Interviewer: What surface does the binder cover?

Designer: A patch of helices and neighbouring loops on glutamine-hydrolyzing CTP synthase, mixing hydrophobic side chains, exposed backbone and basic residues. The binder is an 89-residue helical miniprotein that lays its first two helices across it. Every structure and binding effect here is computed, and none is measured.

Interviewer: The target sequence is: MKPKKQRKYIFVTGGVMSGVGKGIASSSIGAILKARGFVVTALKIDPYINVDAGTMNPTEHGEVFVLEDGDETDQDMGNYERFLDITLSRVNYMTTGRVYQEVIRRERNLEYKGKNVEVVPDIPFEVIRRIEIATEKANADITIVEIGGTIGEYQNMLFLEAARMMKGKKPDDVAFCMVSYLPVPSKVGEMKTKPTQYASRTLNSAGIQADVIIARASMALDQKRKDKIAMFCNIRPECVISAPDVESIYDVPVNFEKDHLSTILCNILKIEMKNRPLHLSACLLYTSPSPRDS

The starting binder is: SNKEKFKKLAKKFNKKLEKVIKKIMSSDDDDEDEQDKFYDKAYKIEEDFIKVVMSVLKSGSDDDDAYKKAVKMLKKLIKQLDKLEKKIS

Predicted starting complex, target first:
Amino acid sequence: MKPKKQRKYIFVTGGVMSGVGKGIASSSIGAILKARGFVVTALKIDPYINVDAGTMNPTEHGEVFVLEDGDETDQDMGNYERFLDITLSRVNYMTTGRVYQEVIRRERNLEYKGKNVEVVPDIPFEVIRRIEIATEKANADITIVEIGGTIGEYQNMLFLEAARMMKGKKPDDVAFCMVSYLPVPSKVGEMKTKPTQYASRTLNSAGIQADVIIARASMALDQKRKDKIAMFCNIRPECVISAPDVESIYDVPVNFEKDHLSTILCNILKIEMKNRPLHLSACLLYTSPSPRDS
Amino acid sequence: SNKEKFKKLAKKFNKKLEKVIKKIMSSDDDDEDEQDKFYDKAYKIEEDFIKVVMSVLKSGSDDDDAYKKAVKMLKKLIKQLDKLEKKIS
């Protein structure tokens, strides 16, 4: 009898800047790994605080939650379904409020067996449990977890703590991808790497070492910039992925594979690809052709 | 409570930090070295913030003395952000 299926997790996070494209990066990572033959699911974590979930008025038009970027949230879930050719449900979207509500419900139902419930570790434990539920529901080989928000929102640190705990328990099962933007000032015309160095050290202060840096910029990174980021962020230069701005979001996975991101992630996670590389546009056609269609 | 004060100050810090970072990024100053100094200072303030937050989150639940200390430190960090913001042209 074979051992239980090994589950792998890729966390996608950023630093203090919002709007860096974590959702598209997450969708694109999922697409390239699905093209390699893995069963992939995705989950988004939004760091909302629901101080008193028991008194919230749950209108029957949906969940009551505060969206800092409601359009981005809707776009991310749609992009996940499109890029991964899957149907997502409530288990694929996690908020601070839903996590606290469940911990409070379990405490009130004596499911902690008289133990004191603490923010650490009980909130991170509930986060991990919900990630595992989403993974099991999809029977996923790889679960991509987008950590929304910024590190300056303190509830985001609880989600990072959950990811750190998962990495600490099974280091080969977890990879961290950091998305950062590299500005190109108009007068100098040179790409600045300091904001990326800054974001990387910010994650280090939360106990997280990025395995991969997805470097967003108005133009592609040259090797000189990759080498500089690698040196200051303590990663290998091949783990710096050039993510230039594109007109079509469907070009993002193509650009990731120009830098061999699927191979890099498989090496980090110690798993072997099931498929030889295919032309990515053909893979997108077979998995979820938007009918170009129509 | 000190826990509630902490939550409010942490939110305020987050908003100010992002505002400061955006101001550094949009600076018209061509002095690359000065812009880098602003980034370094903002990073140090954020690093200190993360240490404060992680310390209080890892303390015992409802440890009011831990939250009281964290509130004092957050107020200092917010003042440091205010000073930094004024220096950015």

Each round changes the parent, meaning the best binder so far. How do p.Ala10His and p.Ala42Tyr compare with the starting parent?

Designer: They probably underperform it. Ala10, in helix 1, rests against target Tyr154, while Ala42, in helix 2, has no lasting contact. The variant cannot be placed reliably on the target. Either larger side chain might crowd the interface, but their effects are not separated.

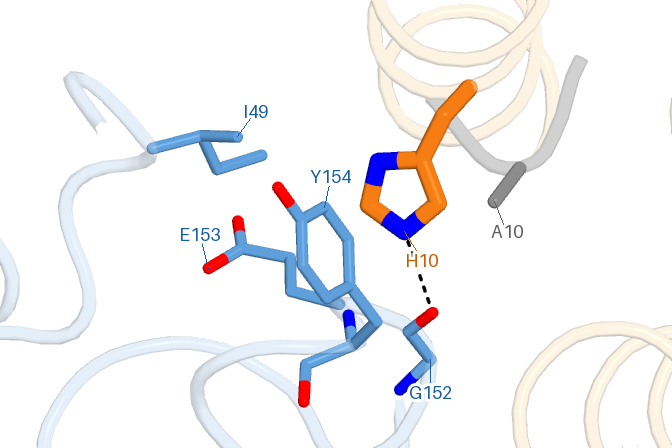
The p.Ala10His change near target Gly152, Glu153 and Tyr154, with old side chains gray, new ones orange and target residues blue. Only one of the repeated predictions is pictured each time, with dashes for its possible hydrogen bonds; only those that persist from model to model count as bonds in the text.

Interviewer: Does p.Gln35Glu make it bind better?

Designer: Yes, predicted binding goes up. Gln35, in helix 2, only grazes target Lys192. Glutamate keeps the shape but adds a negative charge, and it forms a salt bridge with that lysine, which binder Glu32 gives up. Binder Asp36 and Asp40 also gain bridges to target Lys194 and Arg201. Better charge pairing along this basic stretch is the likely reason, and Glu35 is carried forward.

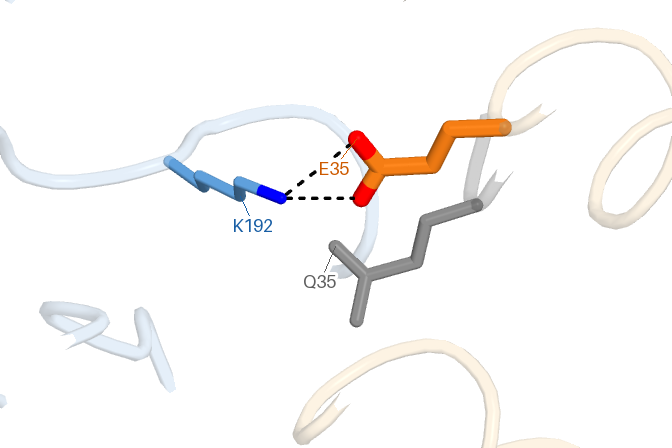
The p.Gln35Glu change beside target Lys192.

Interviewer: Do p.Glu18Ser and p.Tyr67Trp compromise recognition?

Designer: Yes, predicted recognition is severely compromised. Glu18, in helix 1, lies against target Met17 and hydrogen-bonds to both the side chain and backbone of target Ser18. Tyr67, in helix 3, has no regular partner on the target. No dependable binding arrangement emerges for the variant. Serine may be too short to reach that loop, though the bulky tryptophan could also be responsible.

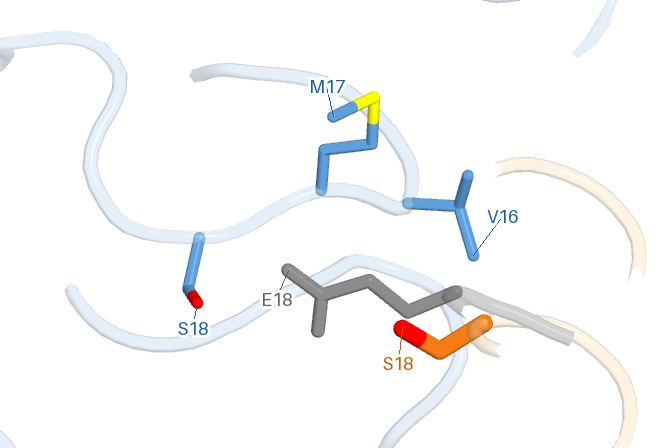
The p.Glu18Ser change beside target Val16, Met17 and Ser18.

Interviewer: How does p.Ser59Thr measure up to the parent?

Designer: It probably underperforms by a wide margin. Ser59, at the end of helix 2, makes no consistent contact, and threonine just brushes target Glu118. Farther away, binder Asn14 loses its hold on target Thr150 and Gly152. A branched side chain might disturb the helix end, but the contacts do not account for so large a drop.

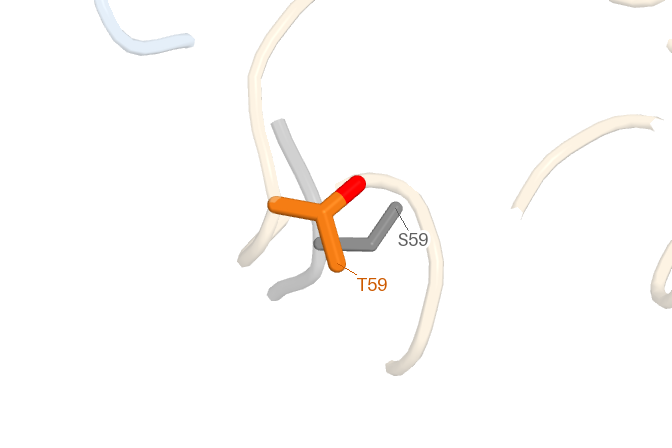
The p.Ser59Thr change, with no target residue near enough to be drawn.

Interviewer: Do p.Lys7Leu and p.Asp29Thr improve binding?

Designer: No, the variant is predicted to bind worse. Neither Lys7, in helix 1, nor Asp29, in the following loop, engages the target steadily in the parent. Leucine settles against target Tyr154 and threonine skims target Val188. However, binder Asn14 again loses those contacts, and binder Asp40 loses its bridge to target Arg201. The added hydrophobic contact apparently does not offset the losses.

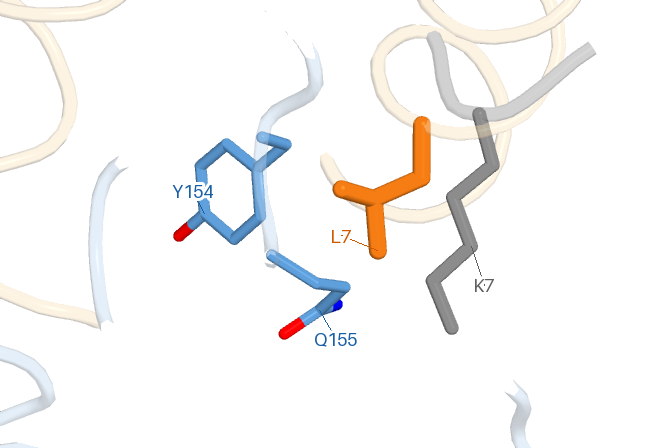
The p.Lys7Leu change beside target Tyr154 and Gln155.

Interviewer: Is recognition harmed by p.Lys7Thr, p.Tyr39Leu and p.Tyr43Gln?

Designer: Yes, it is predicted to suffer. Thr7 makes only glancing contacts. In helix 2, Tyr39 covers target Lys194, Pro195 and Tyr198, whereas leucine reaches only Lys194. Gln43 still meets target Tyr198 and Arg201, but lacks Tyr43's hydrogen bonds to the Arg201 backbone and Ser205. Binder Asn14 slips here too. Losing broad aromatic surfaces may be the cost, although no single change can be blamed.

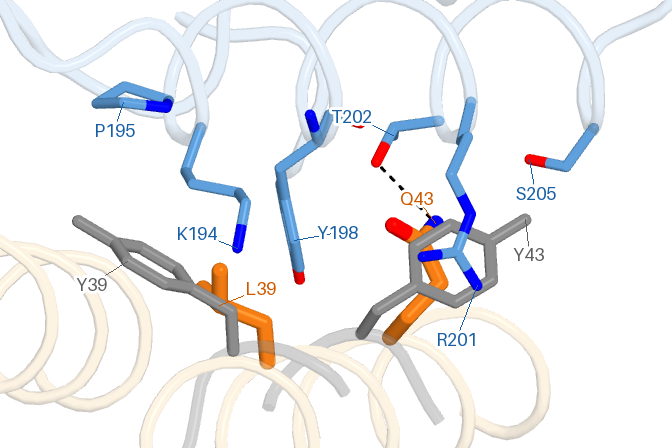
The p.Tyr43Gln and p.Tyr39Leu changes near target Lys194, Pro195, Tyr198, Arg201 and Ser205.

Interviewer: How do p.Asp28Glu and p.Tyr43Phe compare with the parent?

Designer: They probably outperform it. In the loop after helix 1, the longer Glu28 keeps the contact with target Lys187 and adds a hydrogen bond to target Ser186. Phe43 gives up tyrosine's hydrogen bonds but keeps its ring against target Tyr198 and Arg201. That suggests the ring matters more than the hydroxyl, though the gain belongs to the pair. Both are carried forward.

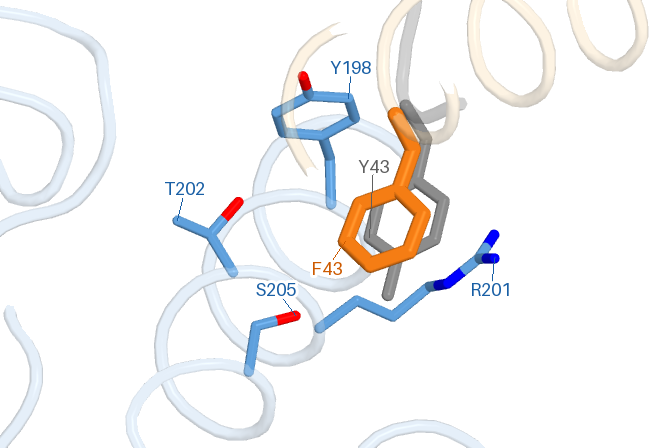
The p.Tyr43Phe change beside target Tyr198, Arg201, Thr202 and Ser205.

Interviewer: Do p.Phe43Tyr, p.Glu46Lys and p.Tyr67Phe strengthen binding?

Designer: No, predicted binding is far worse. Tyr43 regains its bond to the target Arg201 backbone, and position 67 grazes target Tyr154 with either ring. Glu46, in helix 2, hydrogen-bonds to target Tyr198 and Thr202. Lysine loses those bonds and reaches the backbone of target Ile151 instead, while binder Ile50 comes away from target Met157. I suspect the charge reversal most, but it is not tested alone.

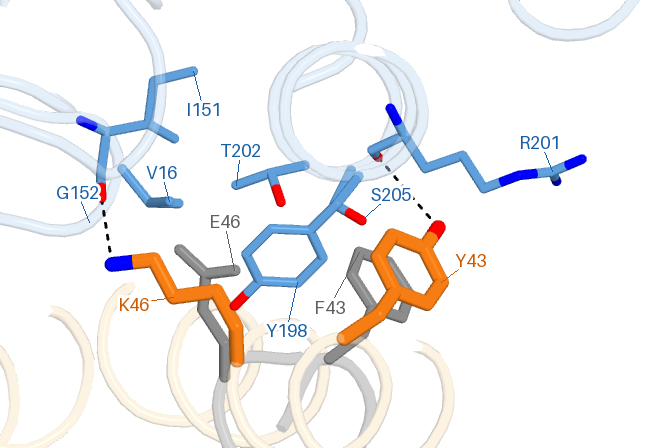
The p.Glu46Lys and p.Phe43Tyr changes near target Ile151, Tyr198, Arg201 and Thr202.

Interviewer: Does p.Lys58Ala compromise recognition?

Designer: Yes, in the prediction it does. Lys58, late in helix 2, lies against target Val120, and alanine loses that contact. Lysine has a long hydrocarbon stem beneath its charge, which plausibly serves as a hydrophobic surface here.

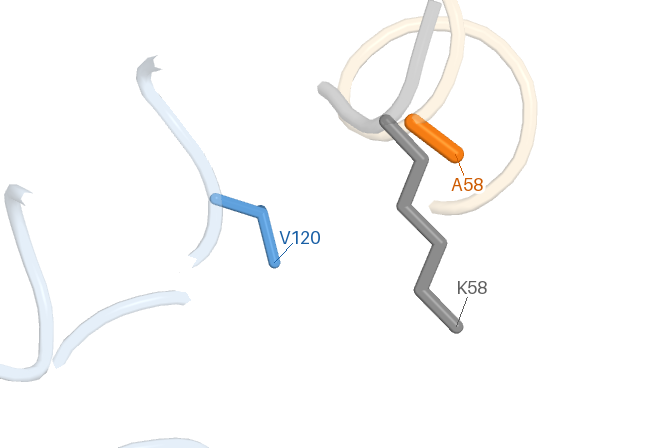
The p.Lys58Ala change beside target Val120.

Interviewer: How do p.Glu4Ser, p.Ile21Arg and p.Lys22Tyr fare against the parent?

Designer: They probably fall far short of it. All are in helix 1. Glu4 has no stable contact, Ile21 nestles among target Val16, Met17 and Tyr198, and Lys22 leans on Met17. The variant's placement is too uncertain to read new contacts. A long, positive arginine may fit that enclosed spot poorly, but the other changes could contribute.

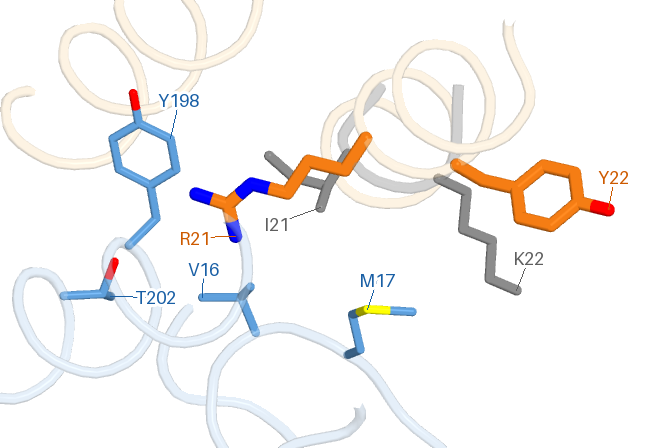
The p.Ile21Arg and p.Lys22Tyr changes near target Val16, Met17 and Tyr198.

Interviewer: Does it bind better with p.Phe6Met and p.Tyr39Arg?

Designer: No, it is expected to bind much worse. Phe6, in helix 1, sits against target Tyr154, and Tyr39 spans target Lys194, Pro195 and Tyr198. With both rings gone, the binder finds no convincing position. Arginine would also bring positive charge beside Lys194. Both variants that replace Tyr39 do worse, which hints at its value, though each carries other changes.

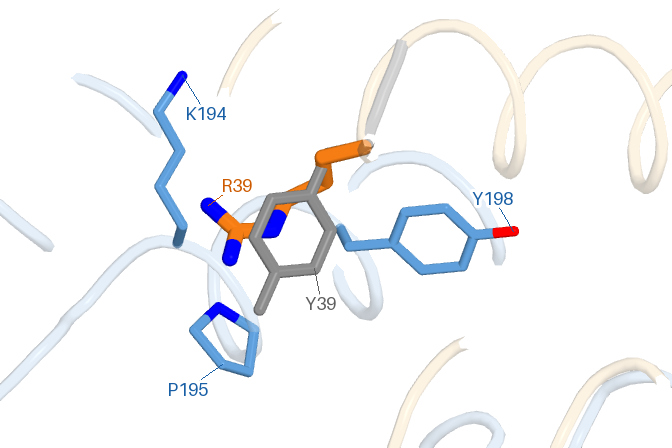
The p.Tyr39Arg change, laid onto the parent's pose, near target Lys194, Pro195 and Tyr198.

Interviewer: Does p.Ser27Asn impair recognition?

Designer: No, predicted recognition is essentially unaffected. Ser27, in the loop after helix 1, has no persistent contact, and asparagine only brushes target Lys192. Swapping small polar residues at this edge seems to matter little, so the parent stays.

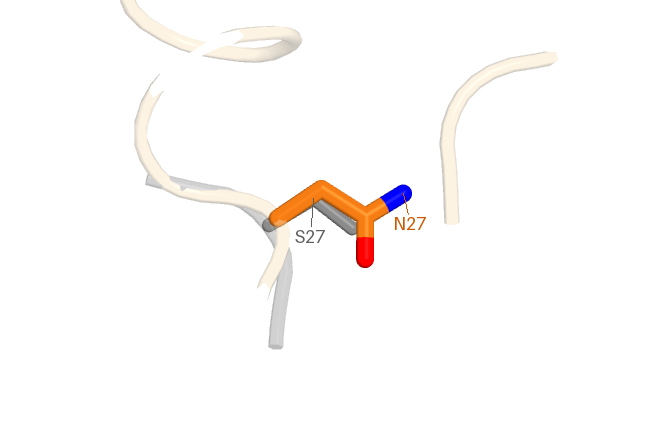
The p.Ser27Asn change, with no target residue close enough to be shown.

Interviewer: How do p.Ile21Glu and p.Ile50Arg compare with the parent?

Designer: They probably outperform it. Glu21 loses target Met17 but stays against Val16 and Tyr198, and it hydrogen-bonds to Tyr198 as binder Glu46 loses its own bond there. In helix 2, Ile50 touches target Met157. Arginine keeps that contact, extends to target Ser205 and Ala206, and hydrogen-bonds to Ser205 and the target Ile151 backbone. Each seems to pack with its stem while its tip finds a polar partner. They are carried forward together, with the credit undivided.

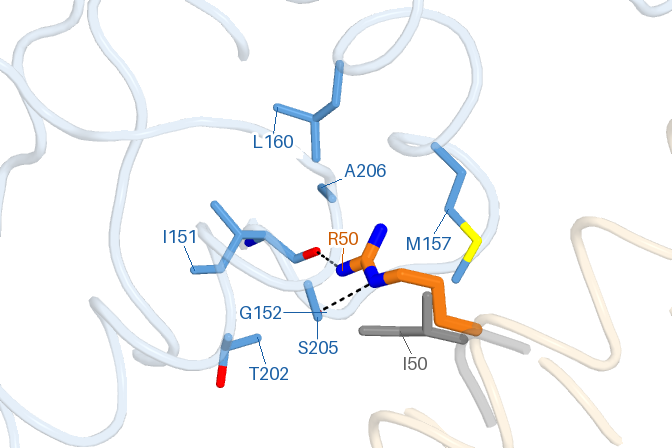
The p.Ile50Arg change near target Ile151, Met157, Ser205 and Ala206.

Interviewer: Do p.Lys7Arg and p.Lys11Gln raise binding?

Designer: No, predicted binding stays about the same. In this parent Lys7 forms a salt bridge with target Asp52, while arginine only skims target Asn50 and Tyr154. One turn along helix 1, Gln11 sits more firmly on Tyr154 than lysine does. The loss and gain may cancel, and neither change is kept.

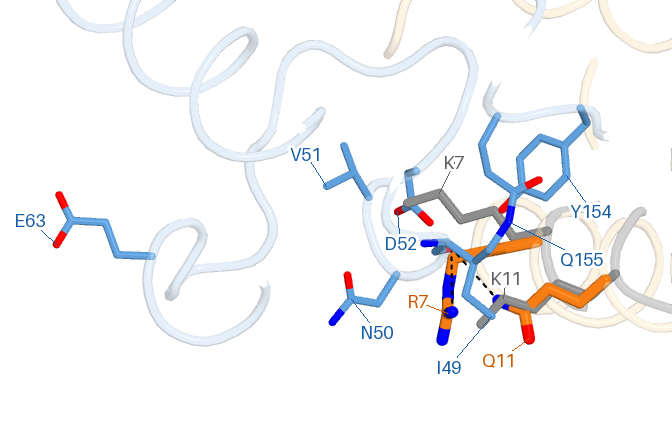
The p.Lys7Arg and p.Lys11Gln changes near target Asn50, Asp52, Tyr154 and Gln155.

Interviewer: Do p.Lys11Leu, p.Asn14Asp and p.Ile78Thr compromise recognition?

Designer: No, predicted recognition improves. Lys11 only grazes target Tyr154 and Gln155, whereas leucine packs against both. Asn14, also in helix 1, hydrogen-bonds to the target backbone at Gly152 and Tyr154; aspartate bonds at Tyr154 and Gln155 instead. Position 78, in helix 3, has no steady contact either way. Leucine suits an aromatic neighbour and a carboxylate suits backbone amides, which may explain the joint gain. All three are kept.

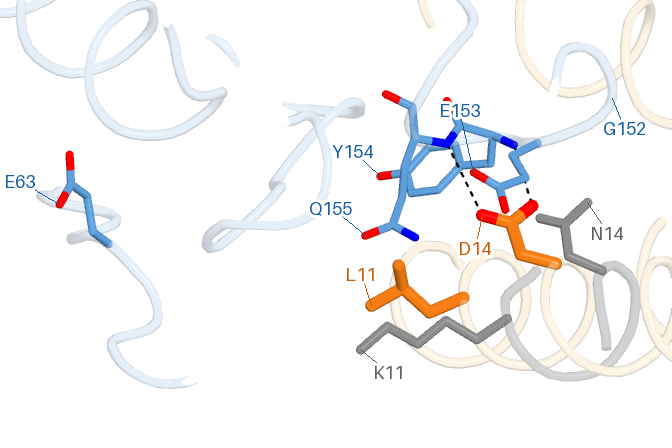
The p.Asn14Asp and p.Lys11Leu changes near target Gly152, Glu153, Tyr154 and Gln155.

Interviewer: Which design is best overall?

Designer: That last variant, predicted to be far better than the start, with a confidently modelled interface. It carries p.Lys11Leu, p.Asn14Asp, p.Ile21Glu, p.Asp28Glu, p.Gln35Glu, p.Tyr43Phe, p.Ile50Arg and p.Ile78Thr.

Its sequence is: SNKEKFKKLALKFDKKLEKVEKKIMSSEDDDEDEEDKFYDKAFKIEEDFRKVVMSVLKSGSDDDDAYKKAVKMLKKLTKQLDKLEKKIS

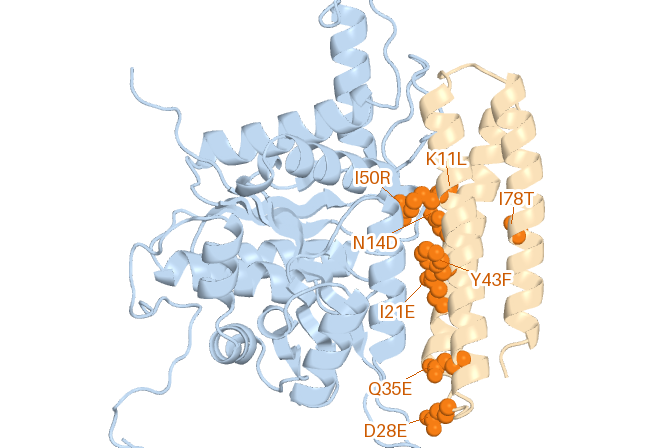
The final complex, with the target pale blue, the binder pale orange and side chains that differ from the start as orange spheres.

Interviewer: What does this target want from a binder?

Designer: The predictions favor acidic binder residues at 32, 35, 36 and 40, facing target Lys192, Lys194 and Arg201, and aromatic rings at 39 and 43 around target Tyr198. They favor hydrophobic cover for target Tyr154 and Met157, from binder Ala10, Leu11, Phe49, Val53 and Met54, and a long side chain at 58 for target Val120. Binder Asp14, Glu18, Glu21, Glu28 and Arg50 supply hydrogen bonds.

They argue against threonine at 59 and alanine at 58. More tentatively, because these changes come in groups, avoid extra bulk at 10 and 42, shortening 18, removing the rings at 6 and 39, and positive charge at 21, 39 or 46.